# A minibinder for a zinc-binding CMP/dCMP deaminase

The starting design is a 79-residue minibinder that the prediction cannot place reliably on its target, a zinc-binding CMP/dCMP deaminase. Every structure and binding effect described here is computed, and none is measured.

Target sequence: METDTGFKAALEEAQKGSDEGGVPIGAALVAADGKVLGRGHNMRIQKSSATLHAEISALENAGRLSAASYRGATMYTTLSPCDMCTGACIMYKIKRVVIGMILPAFSLLPC

Starting design: DMEIVQKITPEELRQMLRIQLHSFSPEEREKIVNESADEMYEAIERRKLPLYMRRILEKGPESLEFKLLKRIFNPEDNQ

In silico complex, binder last:
């Protein structure tokens, strides 16, 4: 069974982040035609940044693209996006997010 | 509306677990992958992840699965 190219890229970024001593979360932005527009990993440790989550890194690494480039794109991420990263996807009009694992809401945490 | 899709294969889940457990010894890492990945995959696929998590927490703080949950569900990495 072949791994989805976008999720494979996200896993590779998570591994790279881990190898750098950072938080092991990766993401990849993939165009409608299947090409990787950008990929990245959480840079909290590497750049002392509270906001450079994997999804944000992937968007920044994609660079400045035309609005049409984002139409039909999919954001792949190894963990579900937080509210900030969700907002970024909304701002870019990225309507599809594929995740490896859902972070449960606070109400799902046992005492 | 944004579409959120959880789409992971058993092998991708195993790789993700190995990455999340990078700080664990190689032996501990493979033990939790070998013992827990299939059960976790079933919980995700059948939408029973909260029940799976409760069961892991009941194993107590010394289990590797418990330690994995603590790492995953530490919502702040600022400390």
């Amino acid at each position: 069974m072949e791994t989805d190219t976008g999720f494979k890229a996200a896993l590779e970024e998570a591994q790279k982040g881990s190898d750098e001593g950072g938080v092991p979360i990766g993401a990849a932005l993939v165009a409608a035609d299947g090409k990787v527009l950008g990929r990245g990993h959480n840079m909290r440790i590497q750049k002392s940044s509270a906001t450079l989550h994997a999804e944000i890194s992937a968007l920044e690494n994609a660079g400045r693209l035309s609005a049409a480039s984002y139409r039909g794109a999919t954001m792949y991420t190894t963990l579900s996006p937080c509210d900030m990263c969700t907002g970024a996807c909304i701002m870019y009009k990225i309507k599809r997010v594929v995740i490896g694992m859902i972070l449960p809401a606070f109400s799902l945490l046992p005492c | 509306d944004m579409e959120i899709v959880q789409k992971i294969t058993p092998e991708e889940l195993r790789q993700m677990l190995r990455i999340q457990l990078h700080s664990f010894s190689p032996e501990e890492r493979e033990k939790i992958v070998n013992e827990s990945a299939d059960e976790m995959y079933e919980a995700i696929e059948r939408r029973k992840l909260p029940l799976y998590m409760r069961r892991i927490l009941e194993k107590g703080p010394e289990s590797l699965e418990f330690k994995l949950l603590k790492r995953i569900f530490n919502p702040e990495d600022n400390q």

Each mutant adds one substitution to the running best and is compared with it. The starting design is the first running best.

## K48E

K48E, in the binder's third helix, ranks better than the starting design and becomes the running best. E48 has no lasting contact with the target, and the earlier pose is too uncertain for comparison, so contacts do not explain the gain. Reversing the charge may act indirectly, through the binder's fold or overall electrostatics.

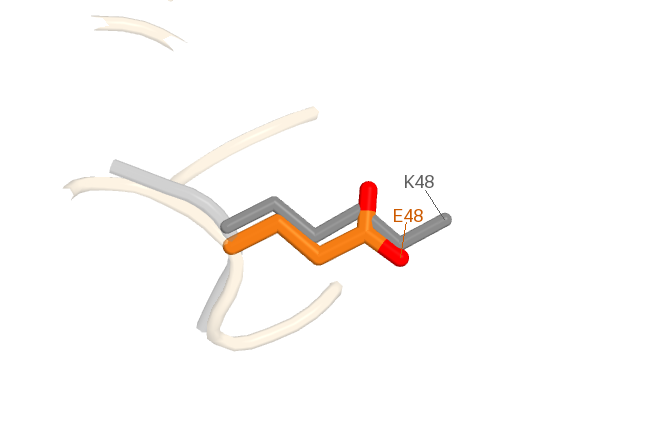
K48E, with no target residue near enough to draw; close-ups show the old side chain in gray, the new one in orange and target residues in blue. Only one of the repeated predictions is pictured each time, with dashes for its possible hydrogen bonds; only those that persist from model to model count as bonds in the text.

## H22L

H22L comes out far behind in the prediction and is dropped. H22, in a binder loop, lies against target S18 and hydrogen bonds to it. With leucine, the binder has no dependable placement. The loop may need histidine's shape or polarity, though the lost hydrogen bond need not be the cause.

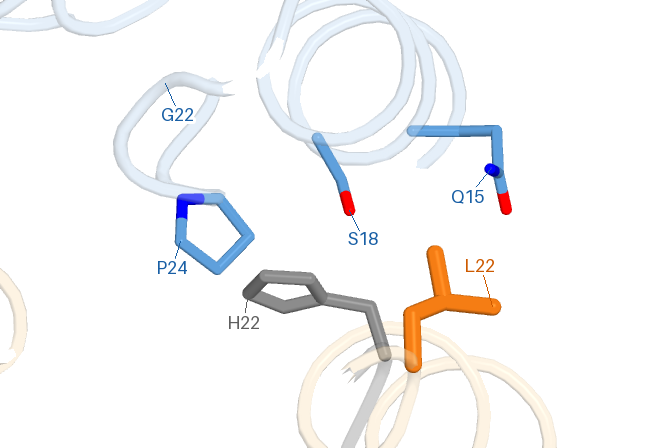
H22L with target Q15, S18, G22 and P24.

## E42K

With E42K, the design ranks about level with the running best, which stays. Neither side chain at this position in the binder's second helix holds a contact with the target. Elsewhere, binder F66 meets target P110, binder Q79 meets target V23, and binder K7 nears the like-charged target R96. The hydrogen bond from binder H22 to target S18 disappears, so that bond alone seems dispensable.

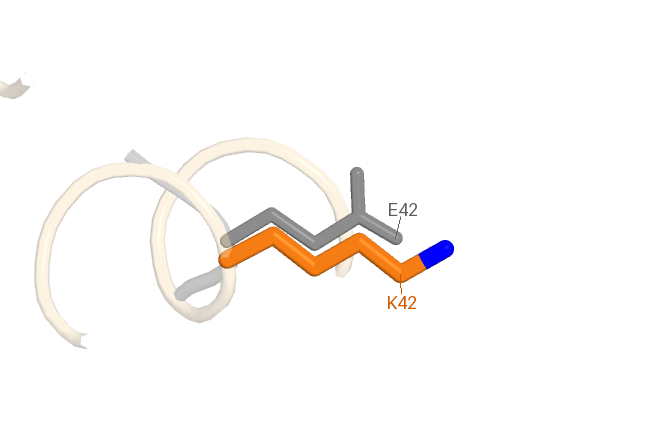
E42K, with no target residue close enough to be shown.

## I44W

I44W scores below the running best and is not kept. I44, in the binder's second helix, only grazes target M101, and with tryptophan the pose becomes uncertain. The large aromatic side chain probably fits poorly in the space isoleucine occupies.

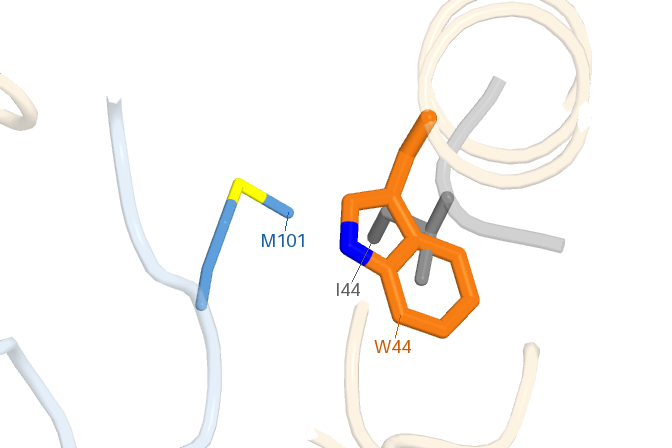
I44W beside target M101.

## I8V

The I8V mutant ranks far worse and is discarded. I8, in the loop after the binder's strand, rests against target F7 and G100. Valine is just one carbon smaller, yet the prediction no longer settles on a placement. Isoleucine's full length may be needed to fill the space beside the aromatic ring and the glycine.

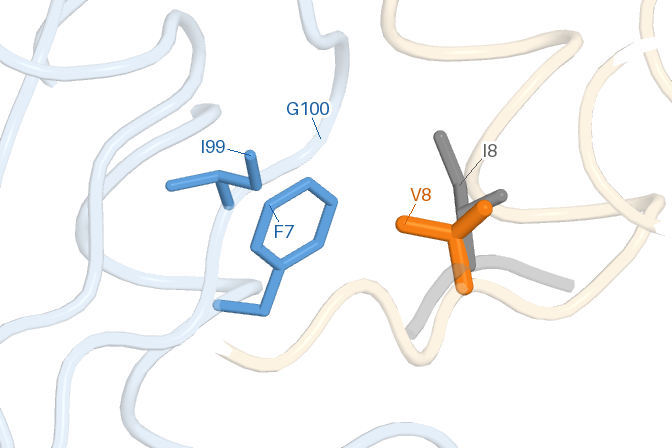
I8V with target F7, I99 and G100.

## E12K

E12K falls far behind in the prediction, leaving the running best unchanged. E12, in the binder's first helix, lies along target F7 and L11, and the lysine mutant has no reliable pose. Those partners are nonpolar and do not explain a preference for glutamate. Its negative charge may suit the wider surroundings or help stabilize the start of the helix.

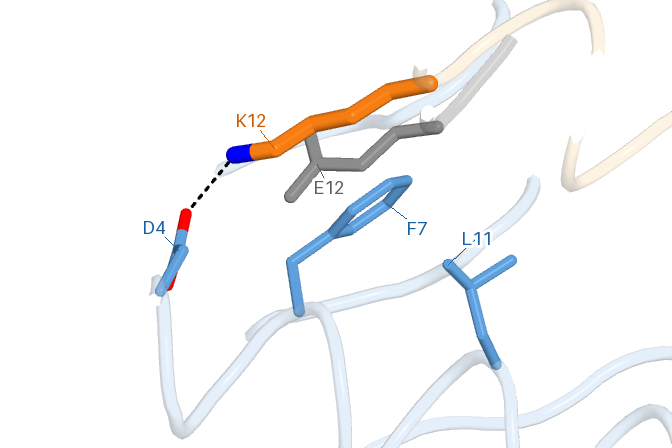
E12K near target D4, F7 and L11.

## I8N

I8N scores far below the running best and is set aside. Asparagine puts a polar amide where binder I8 covers target F7 and G100, and the binder again lacks a trustworthy placement. Together with I8V, this suggests that the site needs both the size and the hydrophobicity of isoleucine.

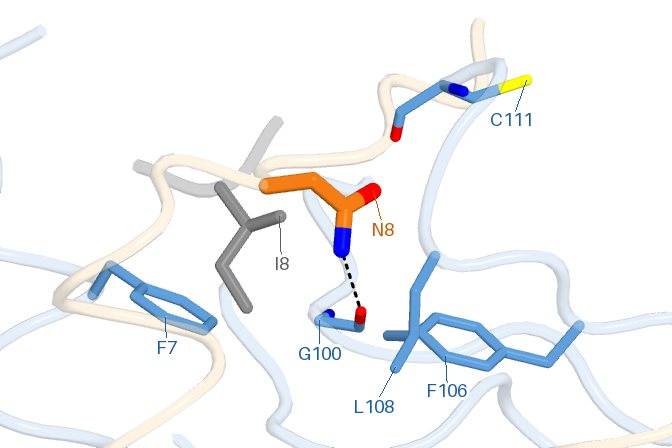
I8N with target F7, G100, F106, L108 and C111.

## M16L

M16L comes out ahead in the prediction and joins K48E in the running best. In the binder's first helix, methionine contacts target L11, L79 and M101. Leucine keeps L11 and M101 and exchanges L79 for T78. Its branched, less flexible side chain may fit this largely hydrophobic patch more snugly. A salt bridge also appears between binder D1 and target K95, though its contribution is unclear.

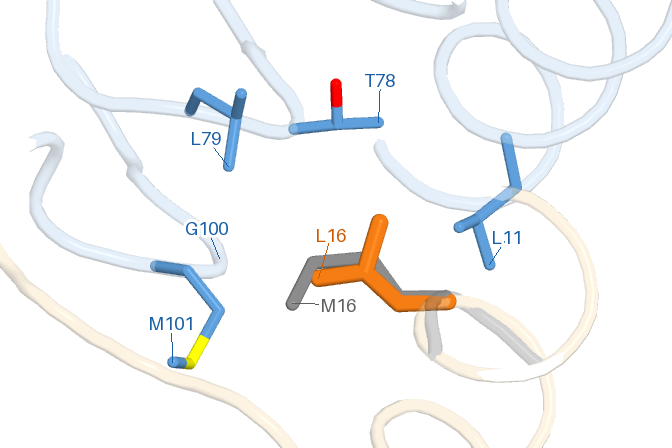
M16L among target L11, T78, L79, G100 and M101.

## L13F

L13F ranks worse, so leucine stays. L13, in the binder's first helix, just brushes target M101, whereas phenylalanine sits firmly against it. Binder L49 also gains target P104, while the bridge from binder D1 to target K95 is lost. The added contact brings no predicted benefit, perhaps because the ring crowds the binder's own packing.

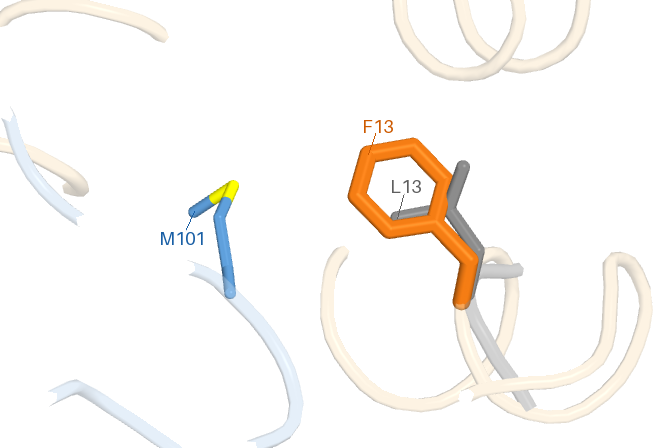
L13F next to target M101.

## I44F

The prediction puts I44F far behind, and it is not carried forward. In the running best, binder I44 now leans on target M101, and phenylalanine does the same. Binder F73 gains target L103, and binder D1 loses its bridge to target K95. These shifts hardly explain so large a drop. As with I44W, aromatic bulk may disturb how the binder's helices fit together.

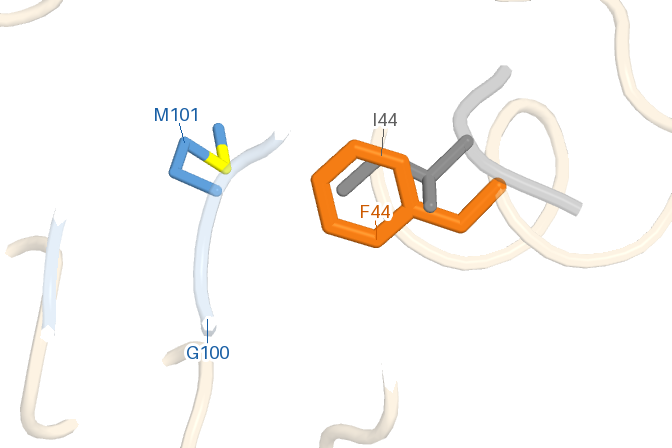
I44F with target G100 and M101.

## E3W

E3W scores below the running best and is dropped. E3, in the binder's strand, makes backbone hydrogen bonds with target K95 and V97, while its side chain lies along target R96 and forms a salt bridge with it. Tryptophan keeps only the backbone bonds. Binder M2, Q6 and F73 gain contacts with target T86, I99 and L103, respectively. The lost bridge is not necessarily responsible, since a bulky ring may simply suit this polar spot poorly.

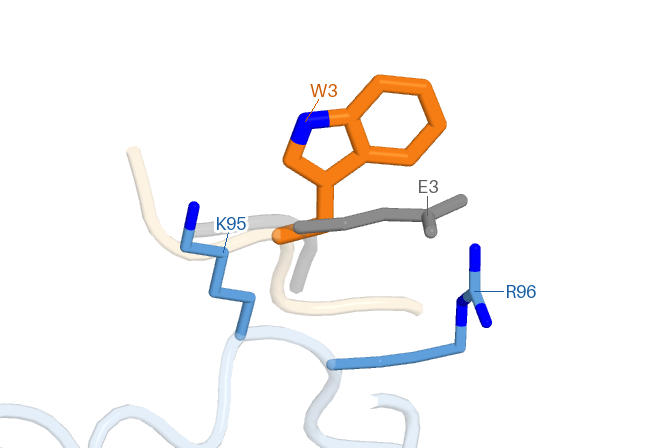
E3W beside target K95 and R96.

## M2F

M2F leaves the ranking essentially unchanged and is not adopted. M2, just before the binder's strand, nestles against target C89, I90, K95 and V97. Phenylalanine trades C89 for T86 and keeps the rest. Nearby, binder I4 reaches target P81, and binder Q6 shifts from target I102 to I99. The site appears to accept either large hydrophobic side chain.

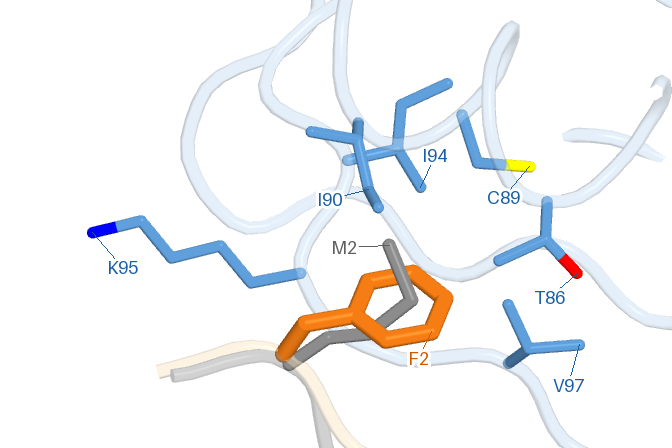
M2F among target T86, C89, I90, I94, K95 and V97.

## Q20H

Q20H ranks better and enters the running best. Q20, in the binder's first helix, hydrogen bonds to the backbone of target P24. Histidine preserves that bond and also lays its ring against target P24 and L79, a combination that plausibly explains the gain. In the binder's strand, I4 moves from target I99 to V97, and V5 picks up target V98. Binder D1 loses its bridge to target K95, which therefore looks inessential.

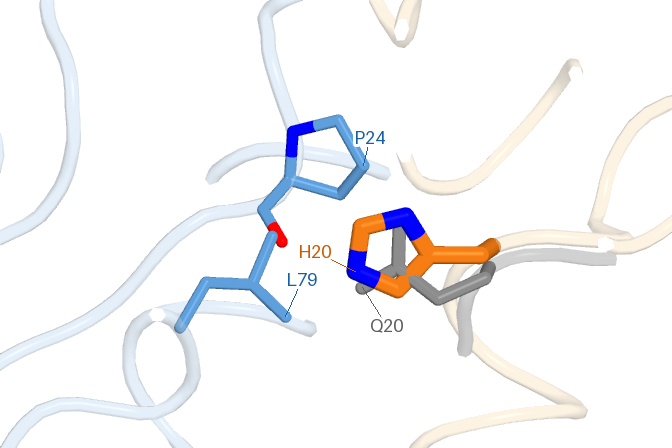
Q20H with target P24 and L79.

## L57A

L57A scores above the running best and is carried forward. L57, in the binder's third helix, has no persistent target contact, but the smaller alanine sits against target P110. Removing bulk may let the helix approach the target's C-terminal tail more closely. Binder L49 gains target P104, and binder Q15 forms a hydrogen bond with target Q15, while binder I72 loses target L103.

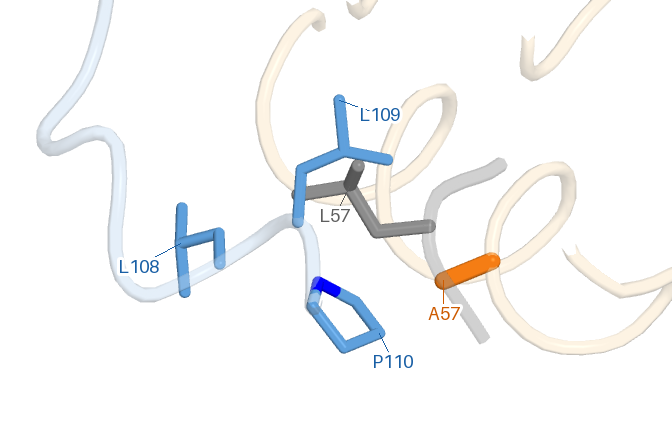
L57A near target L108, L109 and P110.

## L16V

L16V comes out far behind in the prediction, and leucine is retained. Binder L16 presses against target L11 and T78, whereas valine only skims target L11 and M101. Binder M40 loses target M101, and the bond between binder Q15 and target Q15 goes too. Valine probably lacks the reach that methionine and leucine share, and its branching next to the backbone is less suited to a helix.

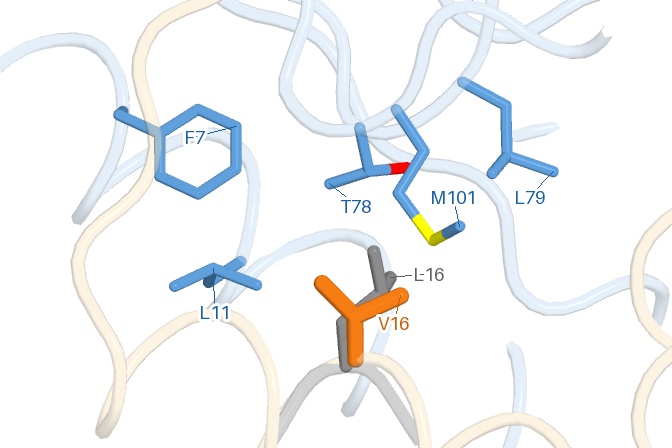
L16V among target F7, L11, T78, L79 and M101.

## K7W

K7W ranks about the same as the running best and is not taken up. Both residues make a backbone hydrogen bond from the binder's strand to target I99. Tryptophan adds contact with target F7 and V98, while binder Q15 loses its bond to target Q15. The backbone pairing seems to matter more here than the side chain.

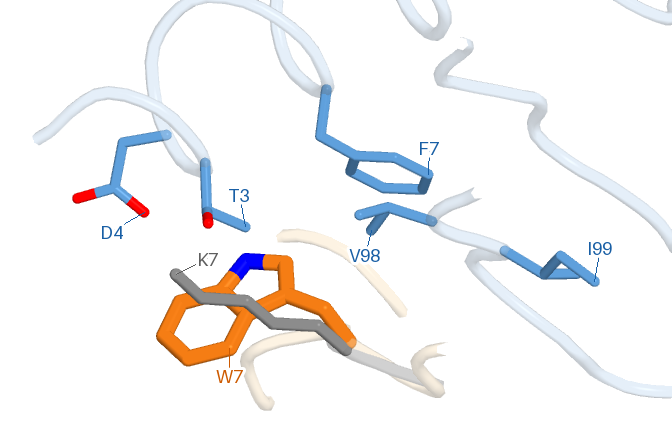
K7W with target T3, D4, F7, V98 and I99.

## I4V

With I4V, the prediction shows no real change, so isoleucine remains. I4, in the binder's strand, rests on target V97, while valine makes only glancing contact with target V97, I99 and I102. Both residues favor strands, which may be why shortening is tolerated here, unlike at binder position 8.

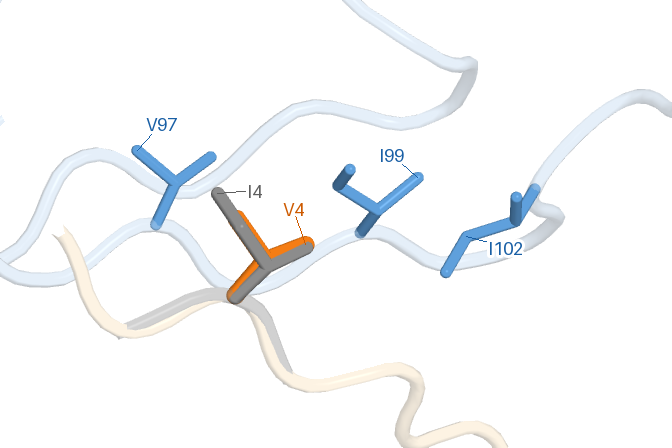
I4V beside target V97, I99 and I102.

## E3R

E3R scores level with the running best and is not kept. Arginine preserves the binder's backbone bonds to target K95 and V97, but replaces the salt bridge to target R96 with two positive charges close together. The bond between binder Q15 and target Q15 also lapses. The salt bridge thus seems to add little, and the E3W penalty more likely reflects tryptophan's bulk or hydrophobicity.

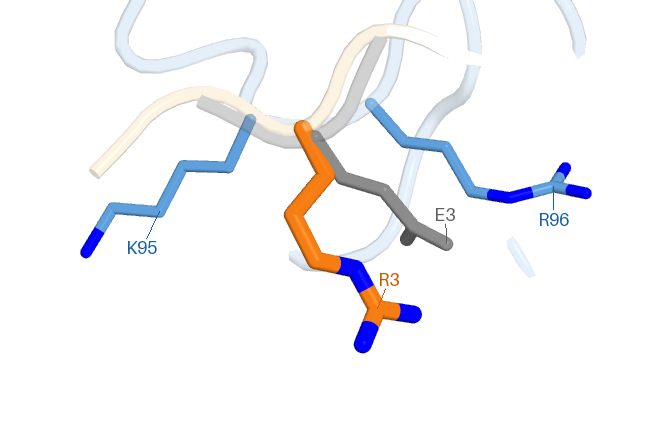
E3R next to target K95 and R96.

## E76R

The E76R mutant ranks neither better nor worse, and the running best stands. E76, in the binder's C-terminal loop, touches target V23 and R44 and forms a salt bridge with R44. Arginine still lies against R44 despite the like charge, but loses V23. Binder Q15 again loses its bond to target Q15. Flexible side chains and surrounding water may soften the repulsion.

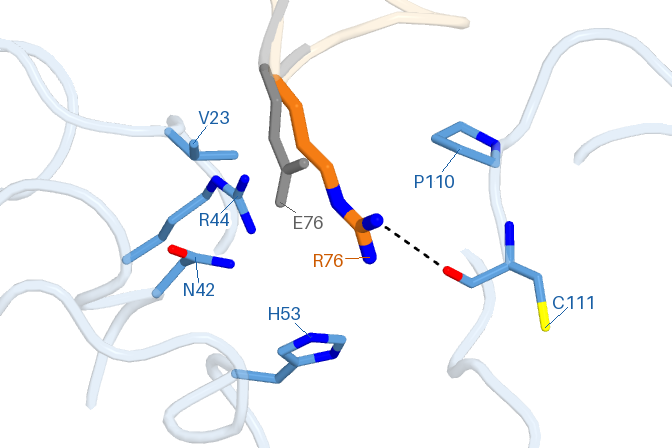
E76R with target V23, N42, R44, H53, P110 and C111.

## The final design

The best design overall carries K48E, M16L, Q20H and L57A. It ranks far better than the starting design and has a confidently predicted interface.

Final design: DMEIVQKITPEELRQLLRIHLHSFSPEEREKIVNESADEMYEAIERRELPLYMRRIAEKGPESLEFKLLKRIFNPEDNQ

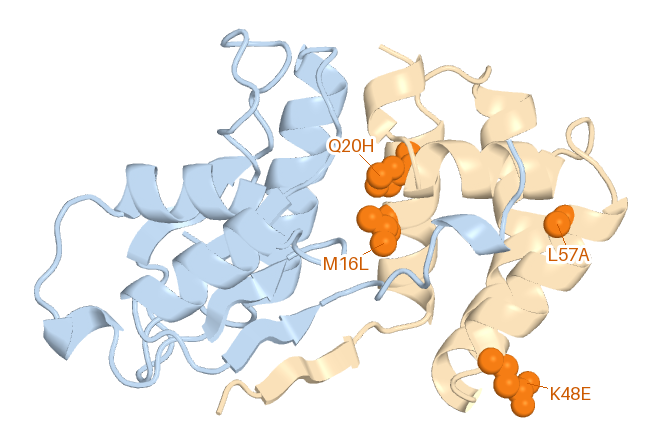
The whole final complex, with the target in pale blue, the binder in pale orange and the side chains that differ from the start as orange spheres.

## What the predictions favor against this target

The predictions favor a binder strand that pairs with the target's, using backbone hydrogen bonds from binder E3, V5 and K7 to target K95, V97 and I99. Side chains here have some latitude: position 2 accepts methionine or phenylalanine, 3 glutamate or arginine, 4 isoleucine or valine, and 7 lysine or tryptophan.

The following loop and first helix are more demanding. The favored binder residues are isoleucine at 8 against target F7 and G100, glutamate at 12 along target F7 and L11, and leucine at 16 against target L11 and T78. Histidine at 20 offers target P24 both a hydrogen bond and a ring, and histidine is also preferred over leucine at 22.

The later helices cover the target's hydrophobic stretch from M101 to P110, using binder M40, L49, P50, M53, F66, L69, I72 and F73, none of which is varied here. A small side chain is favored at binder position 57, facing target P110, as is glutamate at 48, away from the contacts.

The predictions disfavor shorter side chains at binder positions 8 and 16, lysine at 12, and large aromatics at 3, 13 and 44. The salt bridges to target R96 and R44 can each be given up with little change in predicted binding, so close hydrophobic fit appears to deserve priority over these charge pairs.